The target is a YcgL domain-containing protein from Rhodanobacteraceae.

Target sequence: MIAMHCYVYASLRKADSYLWLARRDAFELLPADLATLLGQLRFALEVDLDEHRRLPLEDARHVLANLRERGWHLQLPPTEGLAGHQPDYHRGPRGDSTH

Starting minibinder sequence: SEEERRKRERVTYLLDALMIAPGLVDYEEVRRIARIEDLDEQIRVLRGYAERHLRKHRERLRRGEGLSEEERRDVEDAVEGYEAILRELDEIEA

Structure prediction before any mutation:
């Protein structure tokens, strides 16, 4: 119930930005302004996401809420490009990555 | 060439995965690697990155210095991730 299979796309126009979708290729869900901002998208990878999965840049609970409520979530790069390692939150029990 | 395009896709997958899933990642360095245009150089630099971080995290586990259970899991996951990257790079270049 908690886990969701997600489809992740990279924006070719907005560098280092990724679009998460709950359904493959469901681009009709995007607001027109967002679709314009992102431009062409390429498929990057599939991820099984639950609320315990540690994400390097995002809180998994927030991503899941967006995916459940509107079907998409936008992951942006850090605004200042911080150097070095930063502490992360808990990693969930999943160790498998999708191929 | 078609072979070169497929290699680029496999390398791009590894870089995307670093930006999305694995913990303990130097995102600024990964972003720089992603912008390397020459494929052979990109692979070489990505391999060096993965080897350095793999060695660093293996040493942290070997020393066992005050890692919480949570931190130990994070380091173990990072080791597995960098090992998988190196295996894939070996296959790409095989």
């Amino acid at each position: 119930m908690i886990a969701m299979h997600c489809y992740v796309y990279a924006s070719l126009r907005k560098a280092d930005s990724y679009l998460w979708l709950a359904r493959r290729d469901a681009f009709e869900l995007l607001p027109a302004d967002l679709a314009t901002l992102l431009g062409q998208l390429r498929f990057a990878l599939e991820v099984d996401l639950d609320e315990h999965r540690r994400l390097p840049l995002e809180d998994a609970r927030h991503v899941l809420a967006n995916l459940r409520e509107r079907g998409w979530h936008l992951q942006l790069p850090p605004t200042e490009g911080l150097a070095g390692h930063q502490p992360d939150y808990h990693r969930g029990p999943r160790g498998d990555s999708t191929h | 060439s078609e072979e070169e395009r497929r290699k680029r896709e496999r390398v791009t997958y590894l870089l995307d995965a670093l930006m999305i899933a694995p913990g303990l990642v130097d995102y600024e360095e990964v972003r720089r690697i992603a912008r390397i245009e020459d494929l052979d150089e990109q692979i070489r630099v990505l391999r060096g990155y993965a080897e350095r971080h793999l060695r660093k995290h293996r040493e942290r586990l070997r020393r066992g210095e005050g890692l919480s259970e949570e931190e130990r899991r994070d380091v173990e996951d990072a080791v597995e991730g960098y090992e998988a990257i190196l295996r894939e790079l070996d296959e790409i270049e095989a």

All structures and binding outcomes here are computed predictions, not laboratory measurements.

## Variant 1: I20S

Problem: Does I20S, in the binder's first helix, help or harm binding?

Solution: It greatly harms predicted binding. I20 rests against the target's Y18, W20 and L45, whereas the serine variant cannot be placed reliably. Serine is probably too small and polar for this hydrophobic patch. The starting design remains the incumbent, the best so far.

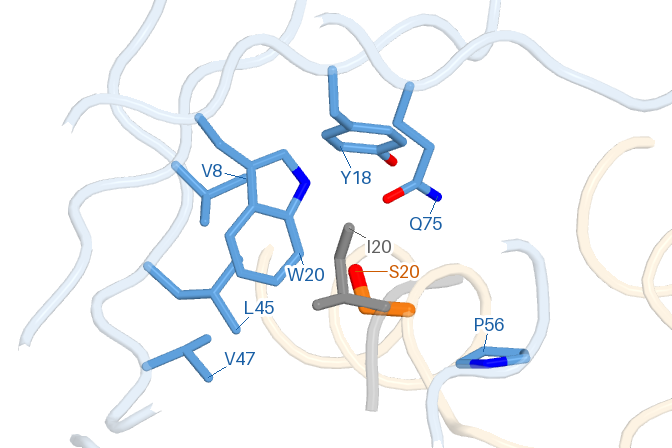
I20S overlaid on the incumbent's pose, with the old side chain gray, the new one orange and target residues, including Y18, W20 and L45, blue. These views use one predicted model apiece and draw its polar contacts as dashes; a bond that most other predictions lack is treated as absent in the text.

## Variant 2: I20W

Problem: If the binder carried I20W instead, would binding suffer?

Solution: Yes, predicted binding would suffer badly. Again no dependable pose emerges. Tryptophan is hydrophobic, but its double ring is probably too bulky for the space isoleucine occupies on the target's strands. I20 stays.

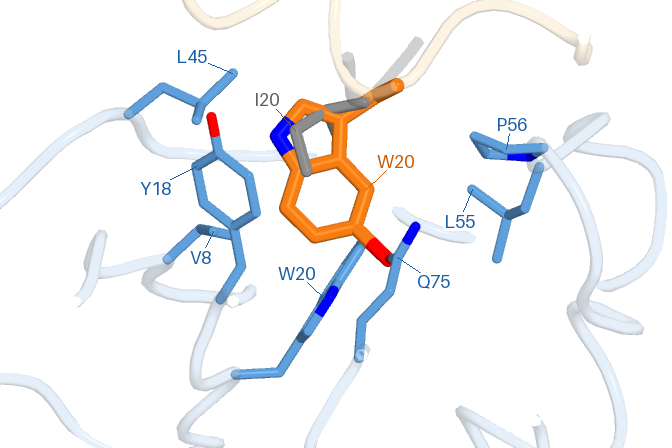
I20W beside target Y18, W20 and L45.

## Variant 3: I20F

Problem: How would I20F change the interaction with the target?

Solution: It is predicted to weaken it. Phenylalanine keeps isoleucine's partners and also reaches target V8 and Q75. However, the binder shifts: its D16 stops packing against target Y18, and its M19 loses a backbone hydrogen bond to target Q75. The ring seems to fit only at its neighbours' expense, and the incumbent stands.

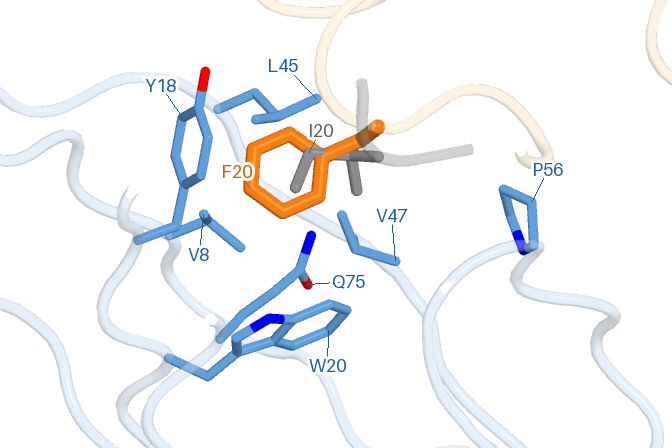
I20F among target V8, Y18, W20, L45 and Q75.

## Variant 4: I20V

Problem: Is I20V a help or a harm to binding?

Solution: A help, by prediction. Valine keeps contact with target Y18 and L45 while trading W20 for V8. Branched like isoleucine but one carbon smaller, it may cover the patch with less crowding. V20 is carried forward.

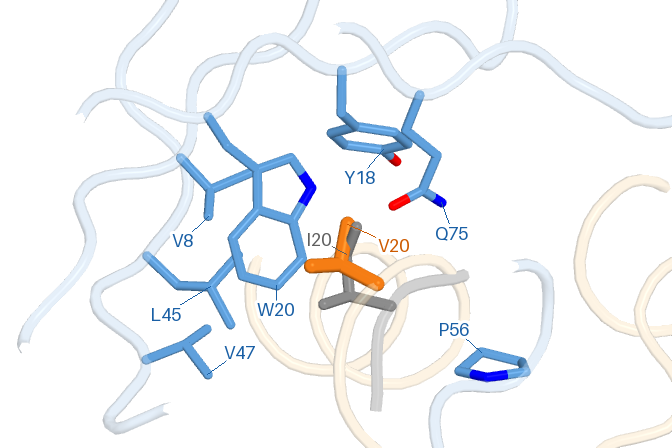
I20V with target V8, Y18, W20 and L45.

## Variant 5: M19R

Problem: If M19R were added in the first helix, would binding suffer?

Solution: No, predicted binding would improve greatly. Like methionine, arginine lies against target Y18 and makes a backbone hydrogen bond to Q75. It also hydrogen-bonds to Y18 and turns simple contact with target D16 into a salt bridge, so its charged tip probably suits this acidic spot.

Elsewhere, binder G23 gains a backbone-to-backbone hydrogen bond with target R54, binder Y27 meets target P56, and binder D77 pairs with target R53, although binder R31 stops packing against target D16. The incumbent now carries R19 and V20.

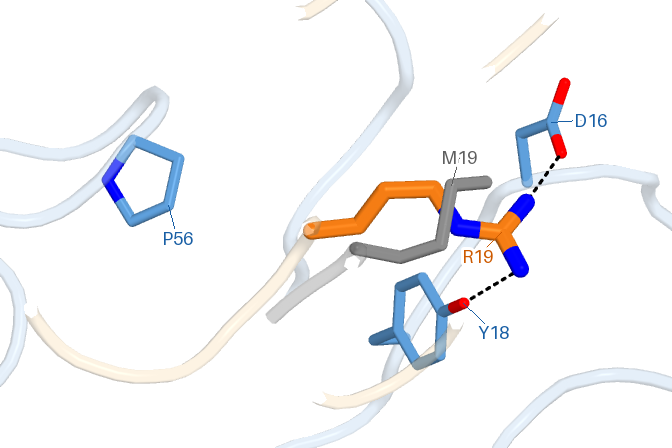
M19R near target D16, Y18 and P56.

## Variant 6: A21S

Problem: What would A21S, in the first helix, do to the interaction?

Solution: It would weaken the modelled interaction. Alanine only grazes target L45, L55 and P56, and serine's contacts, now extending to V47, R53 and R54, are also faint. The binder moves, and its D77 loses the salt bridge to target R53. A hydroxyl without a good partner may be costly here, and A21 stays.

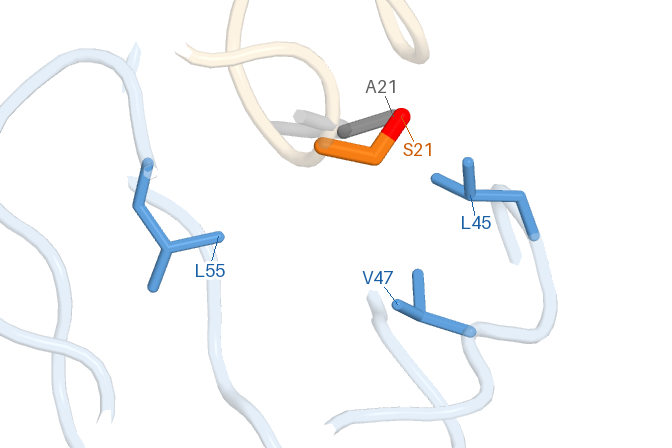
A21S near target L45, V47 and L55.

## Variant 7: L24M

Problem: Does L24M, in the loop after the first helix, help or harm?

Solution: It harms predicted binding. Both side chains lean on target R54, but with methionine, binder P22 loses contact with target R53 and L55, and binder D77 loses its salt bridge. Branched leucine may support the loop better than a flexible chain does. The incumbent holds.

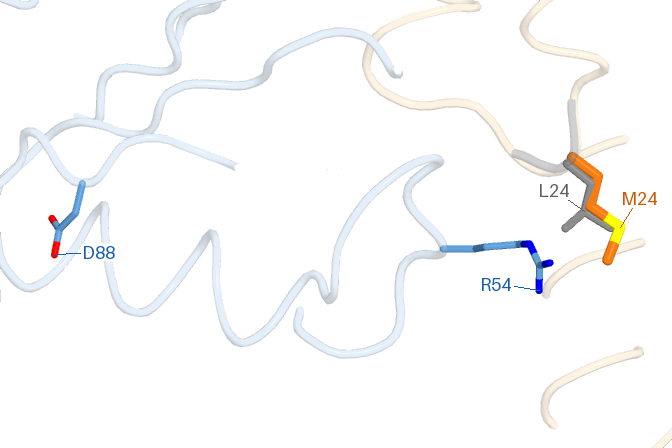
L24M with target R54 and D88.

## Variant 8: E70R

Problem: Would binding suffer with E70R in the fourth helix?

Solution: Yes, it is expected to. Glutamate only brushes target H52, and arginine finds no lasting partner. The pose changes, separating binder P22 from target R53 and L55, and binder Y27 from target P56. Positive charge may be unwelcome near the target's R53 and R54, though no direct contact shows this. E70 stays.

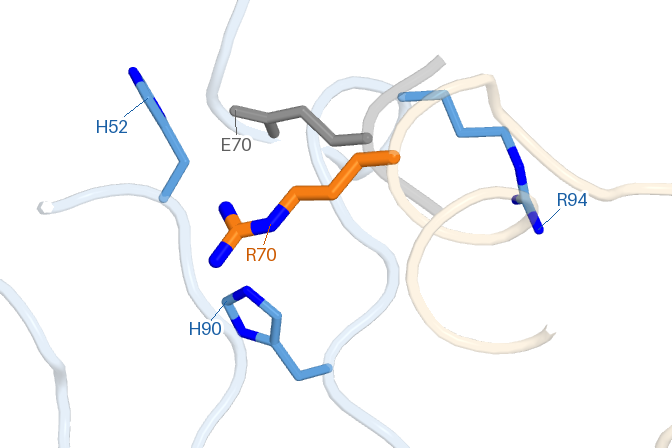
E70R with target H52, H90 and R94.

## Variant 9: E28D

Problem: How would E28D, in the second helix, alter the interaction?

Solution: It would weaken it, according to the prediction. Glutamate skims target P78, while the shorter aspartate skims G84 and H85. Binder R31 regains packing against target D16 and binder D77 loses its salt bridge, but the faint local contacts do not explain the result. The incumbent keeps E28.

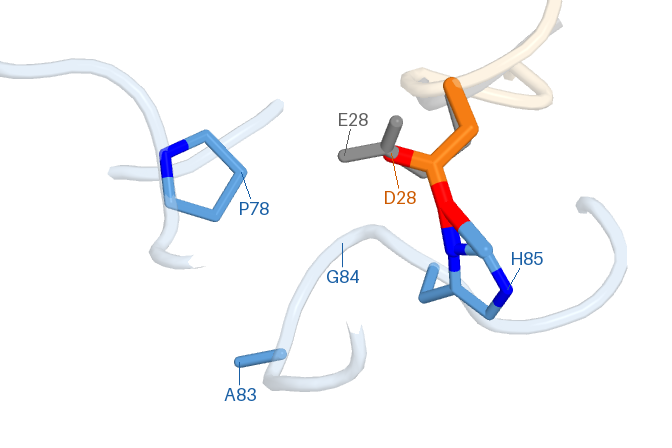
E28D near target P78, G84 and H85.

## Variant 10: D74L

Problem: Does D74L, in the fourth helix, aid or hurt binding?

Solution: It hurts predicted binding severely. Aspartate sits against target R54 and forms a salt bridge, whereas leucine hardly reaches that residue. Binder P22 also parts from target L55, and binder D77 from target R53. Leucine resembles aspartate in shape, so the missing charge is the likely cause. D74 is retained.

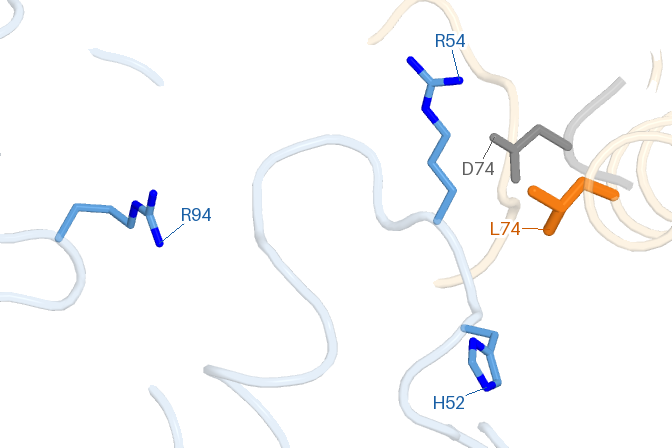
D74L with target H52, R54 and R94.

## Variant 11: R73A

Problem: If R73A were made in the same helix, would binding suffer?

Solution: Yes, and the predicted loss is large. R73 forms a salt bridge with target D50, despite lying near the like-charged target R53. Alanine makes no steady contact. The binder shifts, its G23 loses the hydrogen bond to target R54, and its V25 and Y27 leave target P56. The attraction apparently outweighs the repulsion, and R73 stays.

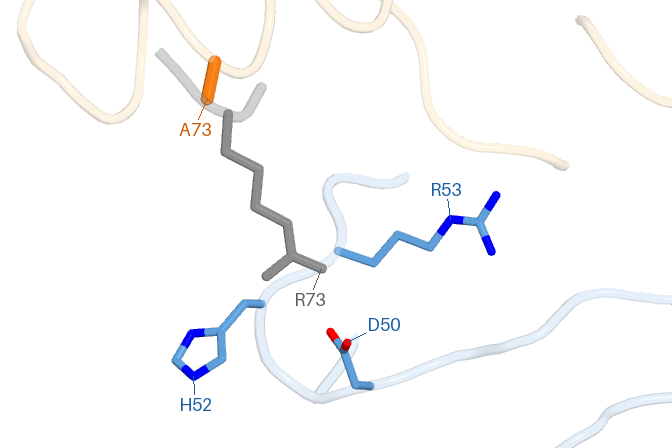
R73A near target D50, H52 and R53.

## Variant 12: L24N

Problem: How would the loop substitution L24N change the interaction?

Solution: It is expected to weaken it. Asparagine gives up leucine's packing against target R54, and the pose moves. As with methionine, binder P22 loses packing and binder D77 its salt bridge. Together, these variants suggest that both leucine's shape and its nonpolar surface matter. The incumbent is unchanged.

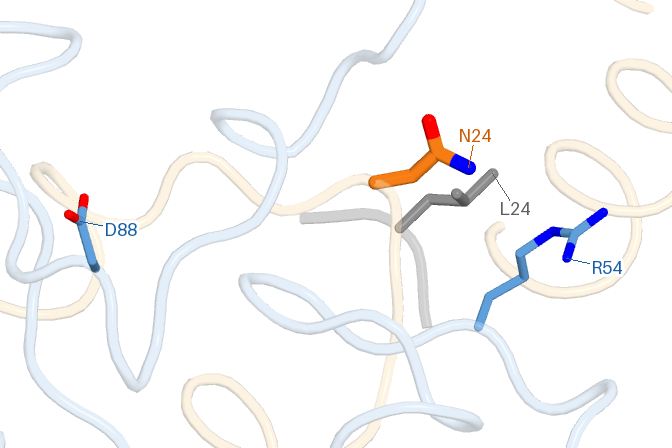
L24N with target R54 and D88.

## Variant 13: R73H

Problem: Does R73H, in the fourth helix, help or harm binding?

Solution: It harms computed binding. Histidine, shorter and mostly uncharged, does not replace the salt bridge to target D50. Binder Y27 also loses target P56, and binder D77 loses target R53. As with alanine, the inference is that this position benefits from a long, positive side chain. Arginine remains.

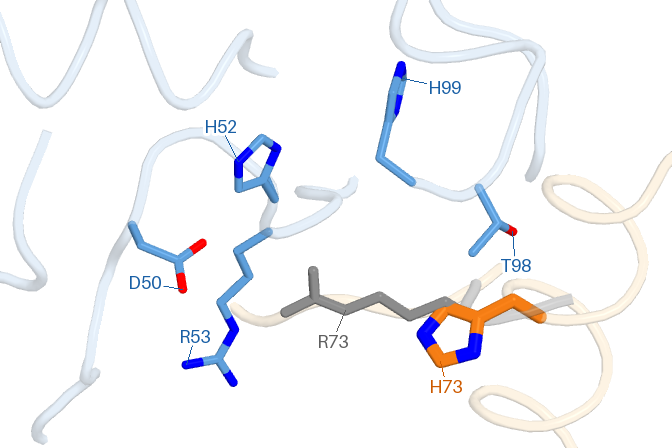
R73H with target D50, H52 and R53.

## Variant 14: D77Y

Problem: Would binding suffer if the fourth helix carried D77Y?

Solution: Yes, predicted binding would fall sharply. Tyrosine lies against target R53 but cannot reproduce aspartate's salt bridge. Binder P22 loses target R53 and L55, and binder Y27 loses target P56. An aromatic ring seems a poor exchange for negative charge here, and D77 stays.

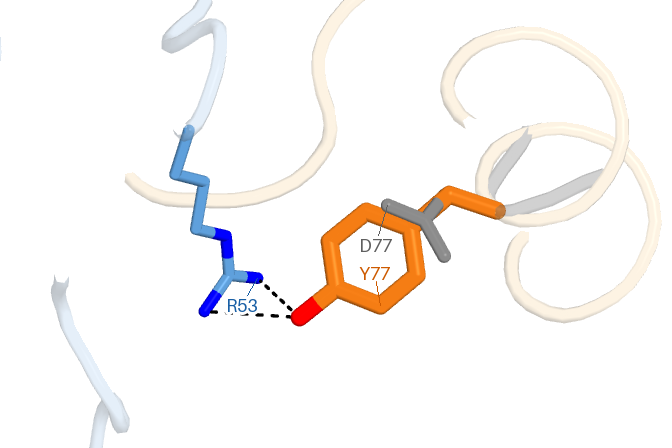
D77Y beside target R53, with the incumbent overlaid on the variant's pose.

## Variant 15: D77S

Problem: What would D77S do to the interaction?

Solution: It would greatly weaken the modelled interaction. Serine has no stable hold on target R53. The binder shifts, its P22 loses packing, and its G23 loses the hydrogen bond to target R54. Since large and small neutral replacements both fare badly, charge probably matters more than size. The incumbent stands.

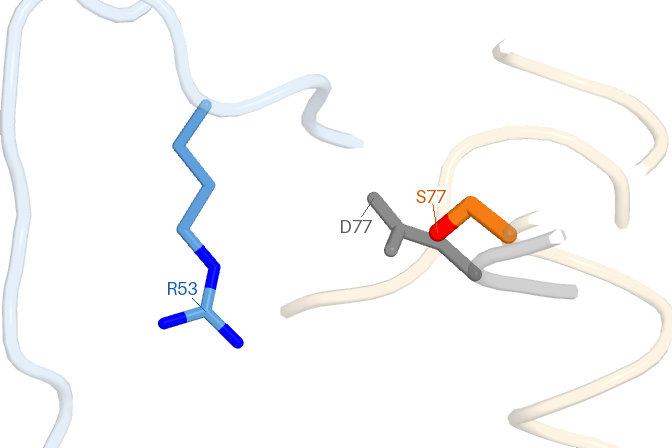
D77S with target R53.

## Variant 16: R19Y

Problem: Is R19Y, in the first helix, helpful or harmful?

Solution: It is very harmful to predicted binding. Tyrosine keeps the packing against target Y18 and the backbone bond to Q75, but loses the hydrogen bond to Y18 and offers target D16 a hydrogen bond in place of a salt bridge. The pose shifts, and binder V20, P22 and G23 lose contacts with target V8, L55 and R54, respectively. Like methionine, tyrosine lacks the positive charge this site appears to prefer. R19 stays.

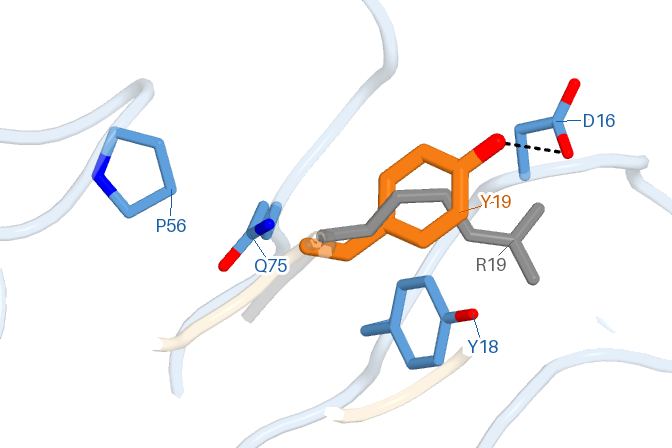
R19Y among target D16, Y18, P56 and Q75.

## Variant 17: P22M

Problem: How would P22M, in the loop after the first helix, change the interaction?

Solution: It is predicted to strengthen it. Proline nestles against target V47, R53 and L55, while methionine only grazes R54, L55 and P56, and binder D77 loses its salt bridge. However, binder A21 gains a backbone hydrogen bond to target R53. Removing proline's rigid ring may let the backbone settle better, since methionine's own contacts explain little. This variant becomes the incumbent.

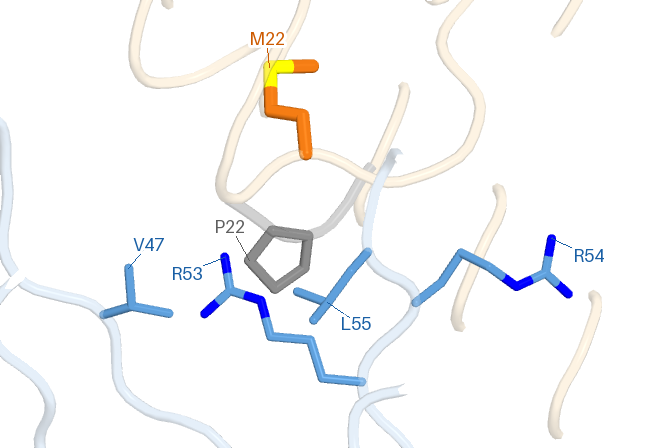
P22M near target V47, R53, R54 and L55.

## What this target wants

The best design overall combines M19R, I20V and P22M. It ranks far above the start, and its interface is predicted with confidence.

Final sequence: SEEERRKRERVTYLLDALRVAMGLVDYEEVRRIARIEDLDEQIRVLRGYAERHLRKHRERLRRGEGLSEEERRDVEDAVEGYEAILRELDEIEA

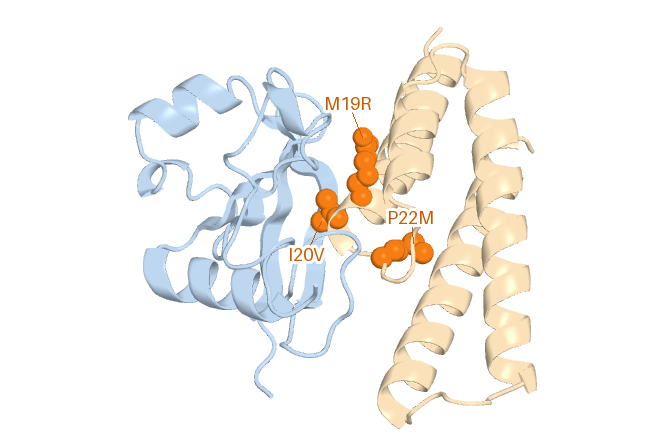
The final complex, with the target pale blue, the binder pale orange and side chains that differ from the start as orange spheres.

On the target's strands, the predictions favor a compact hydrophobic residue at binder position 20, where valine meets target V8, Y18, W20 and L45. Beside it, they favor arginine at 19 to engage target D16 and Y18. In the binder's loop region they prefer alanine at 21, methionine over proline at 22, and leucine at 24, with A21 and G23 making backbone hydrogen bonds to target R53 and R54.

Along the binder's fourth helix, they favor aspartate at 74 opposite target R54. They also favor keeping binder E70, R73 and D77, although these are tested only before P22M and are not among the final design's main contacts.

Other modelled contacts go untested: binder Y13 against target L45, binder D16 with target Y18 and R42, binder V25 and Y27 around target P56, and binder R31 and R35 with target D16.

The changes the predictions most disfavor are serine or an aromatic ring at binder position 20, and loss of charge at 19, 73, 74 or 77.